A phenylalanine on a helix of the target, a DUF7768 domain-containing protein from Bacillota, lies among aromatic and aliphatic side chains bordered by charged ones. A 71-residue minibinder is modelled against this surface. All structures and effects on binding described here are computed, and none is measured.

The target sequence is: MLITNAKYLKKIVKENSRIYVCSPLSAHTKGGIQLNMLSARDKCNYLNGMFKDTNVKVWASHSYLPMFLDDNVLSERELAIKFGMELLSISDILYVFGDKISSGMKNEIMYAISNNIPIVYESNVKHKLFKFLKEE

The starting binder is: SEAEKLAYQVDDALAEKLALIEAEIEASDFSEKRKKRLIRELRRAHLMLVGQMYIFVPGPDGLEVRRRYRQ

This is the structural model for those sequences.
């Protein structure tokens, strides 16, 4: 199981790799949720630019889904989780960043470990990621 | 729409997963009105997701998809 710093991303990405962006969504305010959505979109734009001459694809399910799915409705929350997991299931790399490891991120990280999907992390999240991994 | 249909051609695996989610919505206990809304919004979200990577440009035989260039 590969878990490494995002500075080594180019060494593991292949011509047709699919990169799933894993970062926080939920926040106490609507403004905080919007900042998290924009942060995910900015990261996707950055990574897409890095691999612009390839067939690499970069996506984050939580960058657009909160516009129309209500987390307070169980069936819509389950659908959002399902959509994210289906995207992750076809992805080759889990790219982790942010200021925390949220419950949704924990599910995605555990899926990647269980399915031998390489995890790359930005330095800012390293300590929280490894704390979570140590706790299981 | 033509752009929505072309977006499904970007990645066959992605298209398969989106079709799965649409089928789950159709099979759900949601009202028919809500099913239509959710499918419409899912297709819009898919187009936005693809649009971060690709653009749709006019070509001789209709719309074409090309890799978005970013600086």
């Amino acid at each position: 199981m590969l878990i490494t710093n995002a500075k080594y991303l180019k060494k593991i990405v292949k011509e047709n790799s699919r990169i799933y962006v894993c970062s926080p969504l939920s926040a106490h305010t609507k403004g905080g949720i919007q900042l998290n959505m924009l942060s995910a979109r900015d990261k996707c734009n950055y990574l897409n630019g890095m691999f612009k001459d390839t067939n690499v694809k970069v996506w984050a399910s939580h960058s657009y889904l909160p516009m129309f799915l209500d987390d307070n409705v169980l069936s819509e929350r389950e659908l959002a989780i399902k959509f994210g997991m289906e995207l992750l299931s076809i992805s080759d790399i889990l790219y982790v960043f942010g200021d925390k490891i949220s419950s949704g991120m924990k599910n995605e990280i555990m899926y990647a470990i269980s399915n031998n999907i390489p995890i790359v992390y930005e330095s800012n999240v390293k300590h929280k990621l490894f704390k979570f991994l140590k706790e299981e | 729409s033509e752009a929505e249909k072309l977006a499904y051609q970007v990645d066959d695996a992605l298209a398969e997963k989106l079709a799965l989610i649409e089928a789950e919505i159709e099979a759900s206990d949601f009202s028919e009105k809500r099913k239509k809304r959710l499918i419409r919004e899912l297709r819009r979200a898919h187009l936005m997701l693809v649009g971060q990577m690709y653009i749709f440009v006019p070509g001789p035989d209709g719309l074409e998809v090309r890799r978005r260039y970013r600086q």

Each trial alters the incumbent, the best design so far, and is compared with it. The changed residues belong to the binder, and the residues they contact belong to the target.

## Trial 1: positions 30 and 41

The binder receives leucine in place of Phe30, a loop residue resting on Ser75, and aspartate in place of Glu41, which lies against Phe68 from helix 3. Predicted recognition of the target is much poorer. Asp41 still meets Phe68, but Leu30 only grazes Ser75, and the binder's Gln52 loses hydrogen bonds to Arg41 and Asn45. The smaller side chains may seat the helix less well.

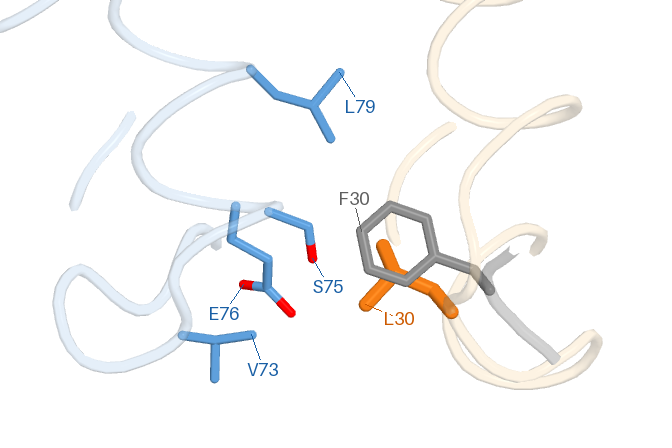
Leucine in place of Phe30 near the target's Ser75 and Glu76, with the old side chain gray, the new one orange and target residues blue. Throughout, dashed lines are the polar contacts of just the one model drawn; only those that persist from model to model count as bonds in the text.

## Trial 2: positions 30 and 38

Lysine goes in place of both Phe30, on Ser75, and Leu38, which brushes Leu69 and Leu79. Set against the incumbent, the variant's computed binding is far inferior. The binder adopts a different pose in which neither lysine makes steady contact. Charge probably suits these leucine neighbours poorly.

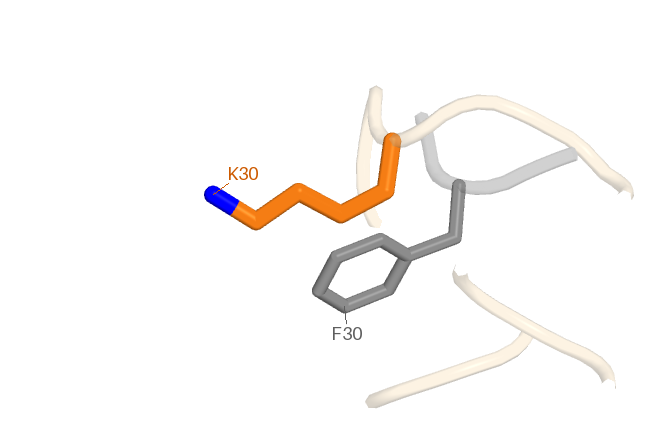
Lysine in place of Phe30, with the old binder overlaid on the new pose and no target residue near enough to draw.

## Trial 3: positions 30 and 49

Lysine in place of Phe30 now accompanies alanine in place of Leu49, which contacts Trp59 from helix 3. The pair sharply reduces predicted affinity. Lys30 gains a hydrogen bond to Ser75 and a salt bridge to Glu76, but Ala49 has no steady partner. Exposed polar contacts apparently cannot repay the lost nonpolar packing.

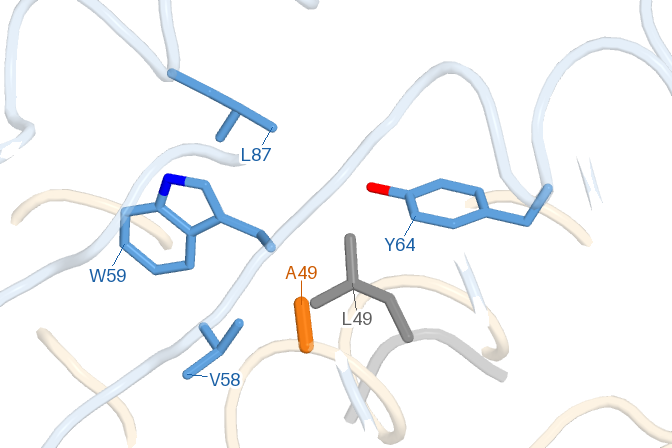
Alanine in place of Leu49, with the target's Trp59, Tyr64 and Leu87.

## Trial 4: positions 17, 52 and 69

This trial puts leucine in place of Lys17, lysine in place of Gln52 and histidine in place of Tyr69. Lys17 pairs with Glu86 and touches Ile90; Gln52 hydrogen-bonds to Asn45, Tyr64 and the Arg41 backbone; Tyr69 rests on Lys52. Modelled binding falls steeply. No reliable pose emerges, so the cause is uncertain, although several polar contacts are at stake.

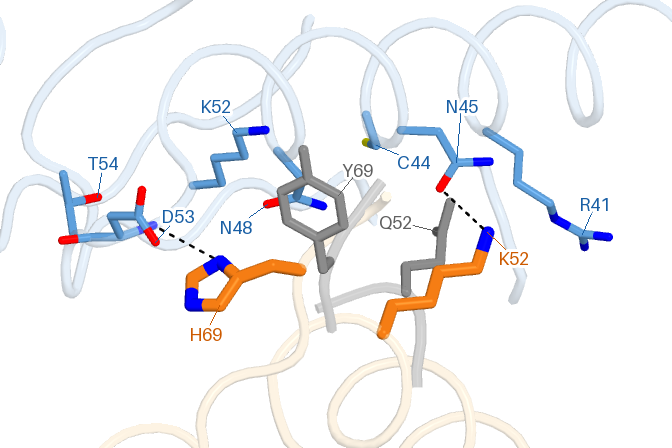
Lysine in place of Gln52 and histidine in place of Tyr69, with the target's Arg41, Asn45 and Lys52.

## Trial 5: positions 30 and 49

The changes are tyrosine in place of Phe30, on Ser75, and isoleucine in place of Leu49, on Trp59. Predicted recognition is better, and this variant becomes the incumbent. Tyr30 keeps a ring against Ser75, Ile49 meets Tyr64 and Phe83, and the binder's Leu38 settles onto Leu79. These conservative changes seem to refine the fit, though their shares cannot be separated.

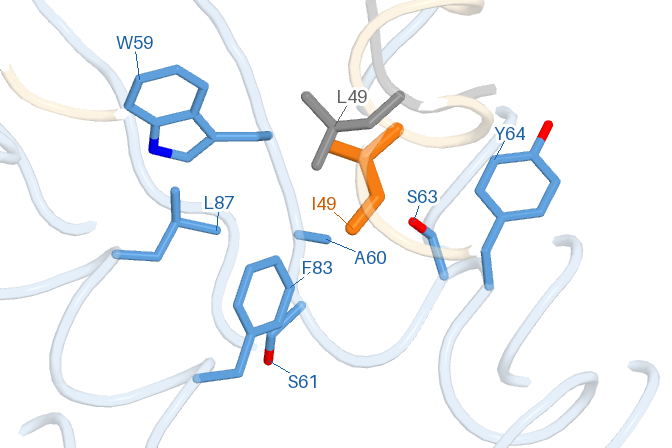
Isoleucine in place of Leu49, among the target's Trp59, Tyr64 and Phe83.

## Trial 6: positions 13, 25 and 54

Helix 2 takes phenylalanine in place of Ala13, which contacts Ile90, and leucine in place of Ile25, which contacts Leu79. Strand 1 takes tryptophan in place of Tyr54, at the fringe of Asn55 and Lys57. Computed binding is far inferior to the incumbent's. The placement is too uncertain to read, but a ring could overfill the space alanine occupies.

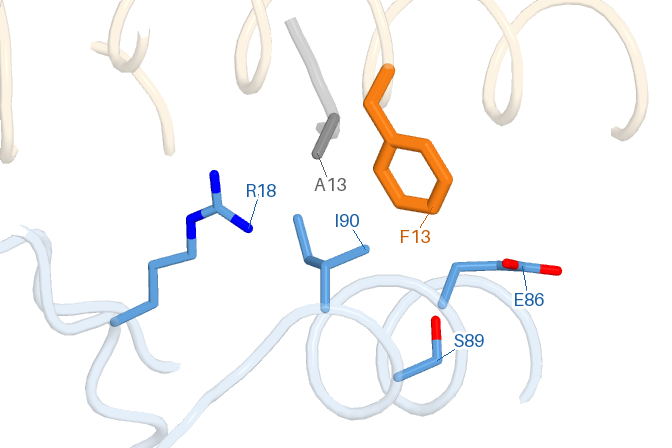
Phenylalanine in place of Ala13, near the target's Glu86, Ser89 and Ile90.

## Trial 7: positions 41, 44 and 48

Helix 3 receives leucine in place of Glu41, methionine in place of Arg44 and alanine in place of Met48. All three old residues touch Phe68; Glu41 also meets Leu69, and Met48 meets Tyr64. The combination enhances predicted affinity and is carried forward. Leu41 spans Phe68, Leu69, Glu76 and Leu79, while Met44 stays on Phe68 and Ala48 on Tyr64. Removing charges from this largely nonpolar patch is a plausible reason.

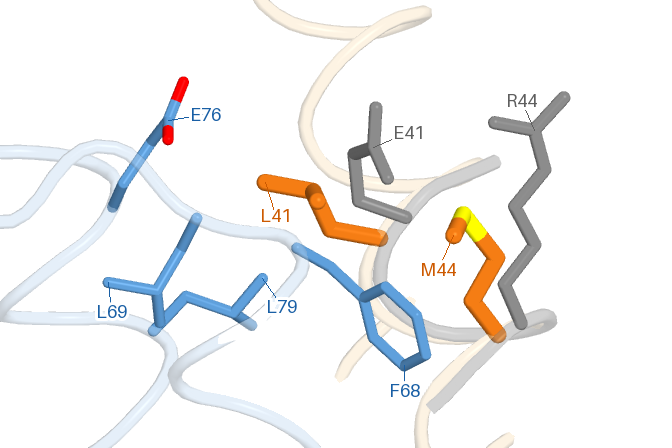
Leucine in place of Glu41 and methionine in place of Arg44, with the target's Phe68, Leu69, Glu76 and Leu79.

## Trial 8: positions 46 and 70

Here valine stands in place of His46, which skims Phe83, and glycine in place of Arg70, a loop residue on Gly49. Modelled binding is about level, and the incumbent stays. Val46 packs against Phe83, while Gly70 hardly reaches Lys52 and Asp53. Small gains and losses may cancel.

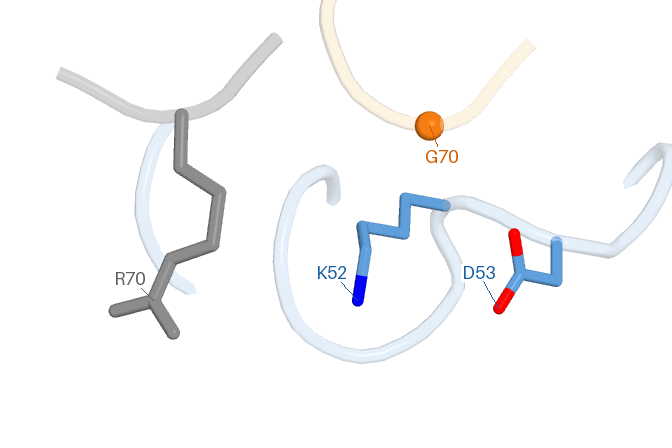
Glycine in place of Arg70 near the target's Lys52 and Asp53, with the old binder overlaid on the new pose.

## Trial 9: positions 14, 38 and 54

The variant has methionine in place of Leu14, lysine in place of Leu38 and glutamate in place of Tyr54. Leu14 contacts Ile90; Leu38 covers Ser75, Glu76 and Leu79; Tyr54 grazes Lys57. Predicted recognition is much poorer, with no dependable pose. As in trial 2, the cost of burying a lysine at position 38 is one possible cause.

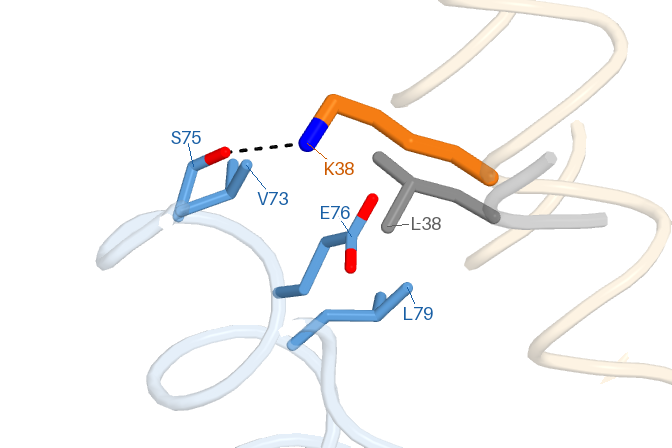
Lysine in place of Leu38, with the target's Ser75, Glu76 and Leu79.

## Trial 10: positions 38, 42 and 67

Tryptophan in place of Leu38 joins glutamine in place of Leu42 and lysine in place of Arg67. Leu38 lies on Ser75, Glu76 and Leu79, and Leu42 on Phe83. From strand 2, Arg67 hydrogen-bonds to Asn48 and the backbone of Thr54 and Val56. Computed binding proves far inferior. Trp38 and Gln42 keep the same partners, but Lys67 loses Asn48, and the binder's Tyr30 and Arg34 lose bonds to Glu78 and Glu76. Crowding by tryptophan, or an amide against Phe83, may contribute.

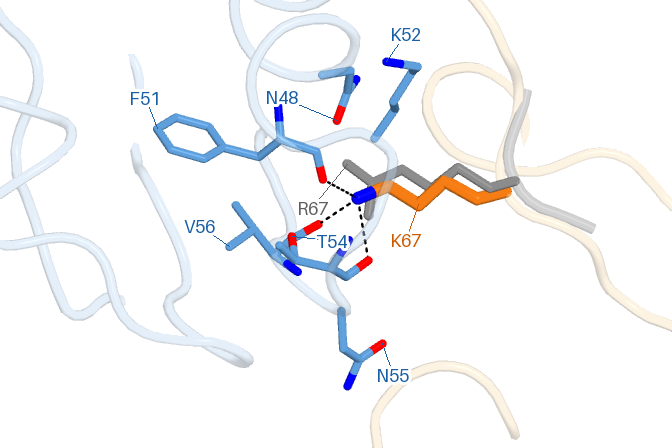
Lysine in place of Arg67, with the target's Asn48, Thr54 and Val56.

## Trial 11: positions 17, 30 and 49

The binder takes alanine in place of Lys17, histidine in place of Tyr30 and tryptophan in place of Ile49. Lys17 meets Glu86 and Ile90; Tyr30 rests on Ser75 and hydrogen-bonds to Glu78; Ile49 contacts Trp59, Phe83 and Leu87. The set greatly reduces predicted affinity. Ala17 forms no salt bridge, and His30 scarcely reaches Ser75. Trp49 keeps Trp59 and bonds to the Val58 backbone but leaves Phe83 and Leu87, suggesting that it is too large for the pocket.

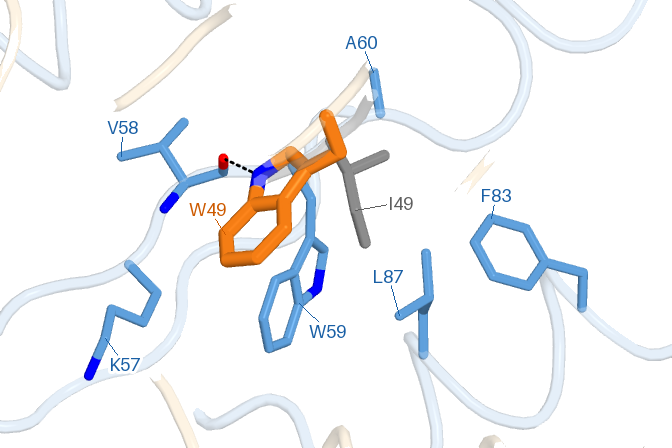
Tryptophan in place of Ile49, with the target's Val58, Trp59, Phe83 and Leu87.

## Trial 12: positions 20 and 40

Lysine in place of Leu20 and glutamate in place of Arg40 alter two residues without steady target contacts. Modelled binding is essentially flat, and neither change is kept. Glu40 remains free, while Lys20 pairs with Glu86 but also approaches Lys82. Attraction and repulsion may offset each other.

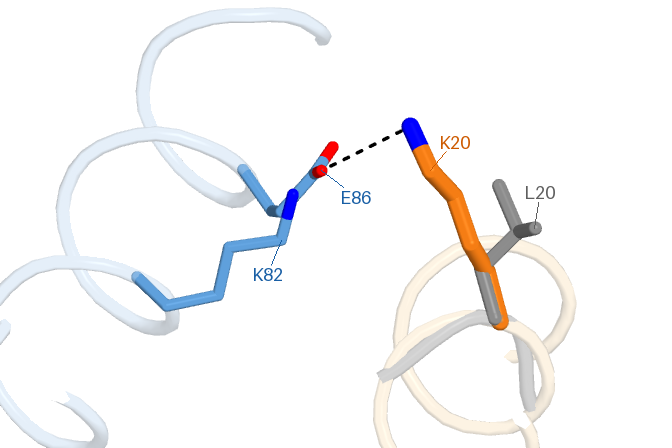
Lysine in place of Leu20, near the target's Lys82 and Glu86.

## Trial 13: positions 36, 41 and 52

This trial introduces glutamate in place of Lys36, lysine in place of Leu41 and glutamate in place of Gln52. Lys36 has no steady partner; Leu41 covers Phe68, Leu69, Glu76 and Leu79; Gln52 touches Cys44 and bonds to Arg41, Asn45 and Tyr64. Predicted recognition is poorer. Lys41 gains a salt bridge to Glu76 but loses Leu79, and Glu52 retains only Tyr64. A glutamate side chain cannot donate hydrogen bonds as glutamine does, which may explain part of the loss.

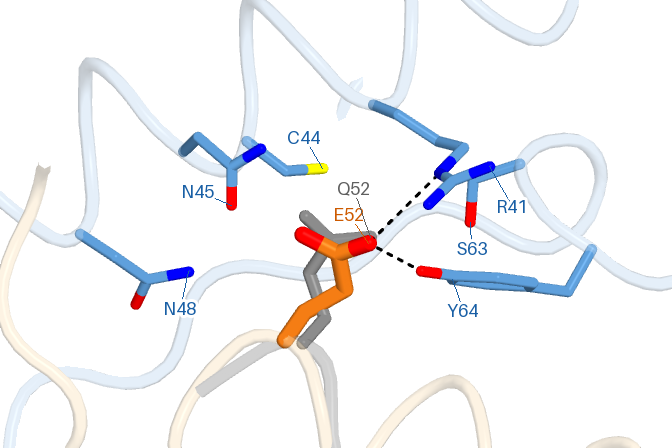
Glutamate in place of Gln52, with the target's Arg41, Asn45 and Tyr64.

## Trial 14: positions 17 and 24

Tyrosine in place of Lys17 and glutamine in place of Glu24 change the helix 2 residues that form salt bridges with Glu86 and Lys82, respectively. Against the incumbent, computed binding is far inferior, and the pose is unresolved. Every replacement of Lys17 so far accompanies a large predicted loss, which implicates its charge, although it is never changed alone.

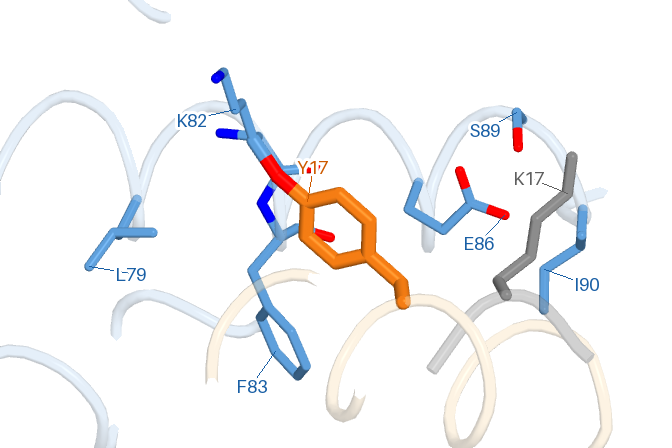
Tyrosine in place of Lys17, with the target's Lys82, Glu86 and Ile90.

## Trial 15: positions 18, 21 and 34

The changes are isoleucine in place of Leu18, phenylalanine in place of Ile21 and tyrosine in place of Arg34. Leu18 contacts Phe83, Ile21 contacts Lys82 and Glu86, and Arg34 pairs with Glu76. Together they strongly reduce predicted affinity. Ile18 stays on Phe83, Phe21 meets Leu79, Lys82 and Phe83, and Tyr34 hydrogen-bonds to Ser75 and Glu76. The salt bridge is gone, however, and the new rings may displace neighbours, since the binder's Tyr30 loses Glu78.

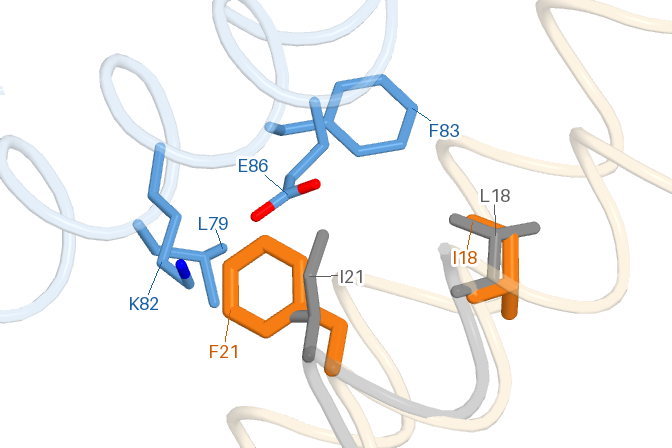
Phenylalanine in place of Ile21 and isoleucine in place of Leu18, with the target's Leu79, Lys82 and Phe83.

## Trial 16: positions 14 and 46

The variant carries isoleucine in place of Leu14, on Ile90, and tyrosine in place of His46, at the edge of Phe83. Modelled binding goes down. Ile14 reaches Trp59, Leu87 and Ile90, and Tyr46 lies on Phe83, while the binder's Ala45 and Ile49 lose Phe83 and Leu87, respectively. These exchanges do not clearly explain the decline.

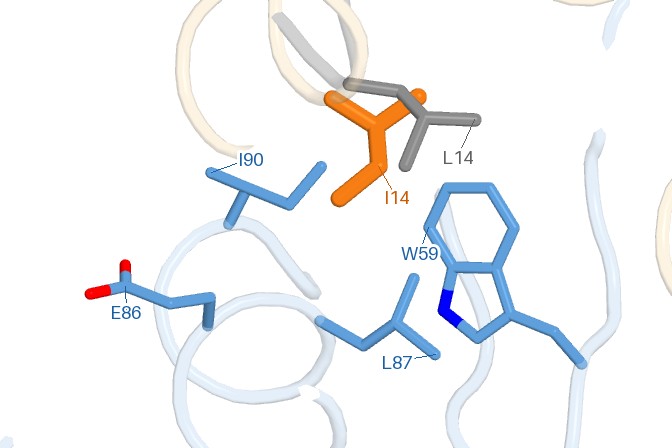
Isoleucine in place of Leu14, with the target's Trp59, Leu87 and Ile90.

## Trial 17: positions 10, 34 and 42

The binder receives tyrosine in place of Val10, valine in place of Arg34 and methionine in place of Leu42, residues that meet Lys57, Glu76 and Phe83, respectively. Predicted recognition is poorer. Tyr10 adds Trp59 and a backbone hydrogen bond to Lys57, but Val34 only brushes Ser75 and Met42 shifts to Leu79. Losing the salt bridge and the Phe83 contact probably outweighs the gain.

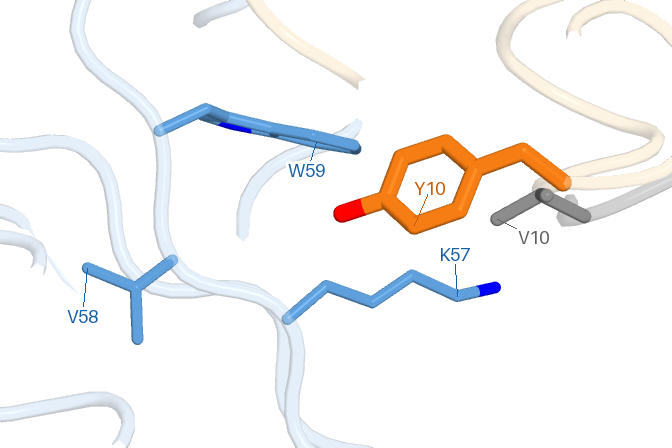
Tyrosine in place of Val10, with the target's Lys57 and Trp59.

## Trial 18: positions 20, 45 and 46

Lysine in place of Leu20 and valine in place of His46 return, with leucine in place of Ala45. Leu20 has no steady contact, His46 skims Phe83, and Ala45 touches Leu65 and Phe83. Computed binding is superior, making this the incumbent. Leu45 reaches Tyr64, Leu65, Phe68 and Phe83; Val46 packs against Phe83; Lys20 pairs with Glu86. The changes at 20 and 46 appeared earlier in neutral variants, so better filling by Leu45 is the likeliest reason, though no trial isolates it.

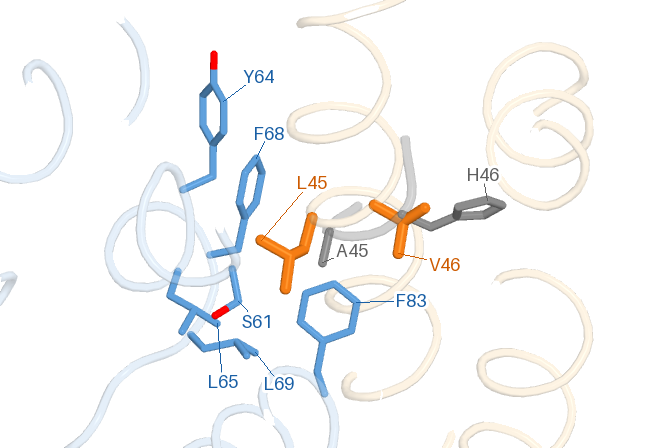
Leucine in place of Ala45 and valine in place of His46, with the target's Tyr64, Leu65, Phe68 and Phe83.

## Trial 19: positions 44, 61 and 70

The changes are glutamine in place of Met44, asparagine in place of Asp61 and alanine in place of Arg70. Met44 lies on Phe68, Asp61 has no steady partner, and Arg70 grazes Lys52. The set is predicted to be affinity-neutral, and the incumbent stays. Gln44 keeps Phe68, while Asn61 and Ala70 make no steady contact, suggesting that these positions are tolerant.

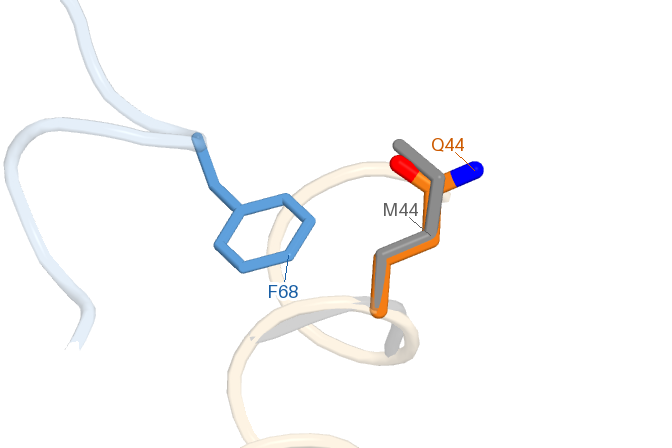
Glutamine in place of Met44, beside the target's Phe68.

The best design overall is that of trial 18, which also carries the changes of trials 5 and 7. Its interface is confidently modelled, and its predicted binding is far better than the starting binder's.

The final sequence is: SEAEKLAYQVDDALAEKLAKIEAEIEASDYSEKRKKRLIRLLRMLVLAIVGQMYIFVPGPDGLEVRRRYRQ

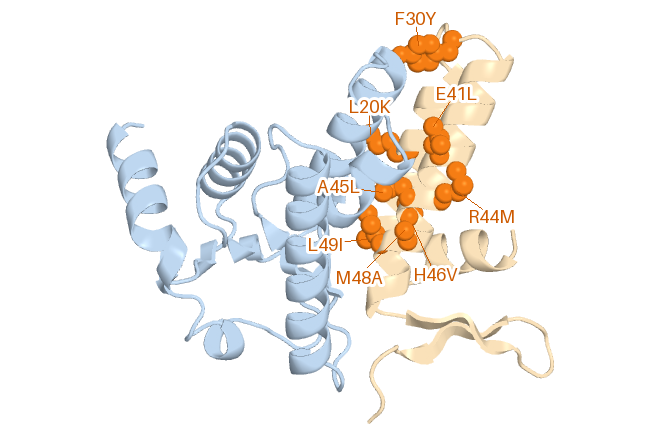
The final complex, with the target pale blue, the binder pale orange and side chains that differ from the start as orange spheres.

The predictions favor a binder that covers the target's Trp59, Tyr64, Phe68, Leu79 and Phe83 with modest aliphatic side chains: leucine at binder positions 14, 18, 38, 41, 42 and 45, isoleucine at 21 and 49, and valine at 46. Around this core, they favor the binder's Lys17 against Glu86, Glu24 against Lys82, Arg34 against Glu76 and Tyr30 beside Ser75 and Glu78, with Gln52 and Arg67 supplying hydrogen bonds.

Because every trial combines changes, these preferences remain inferences. The predictions disfavor charge at binder positions 38, 41 and 52, loss of charge at 17 or 34, and large rings at 13, 21, 38 or 49. Position 49 also appears to need more than alanine, whereas 20, 40, 44, 61 and 70 leave room for variation.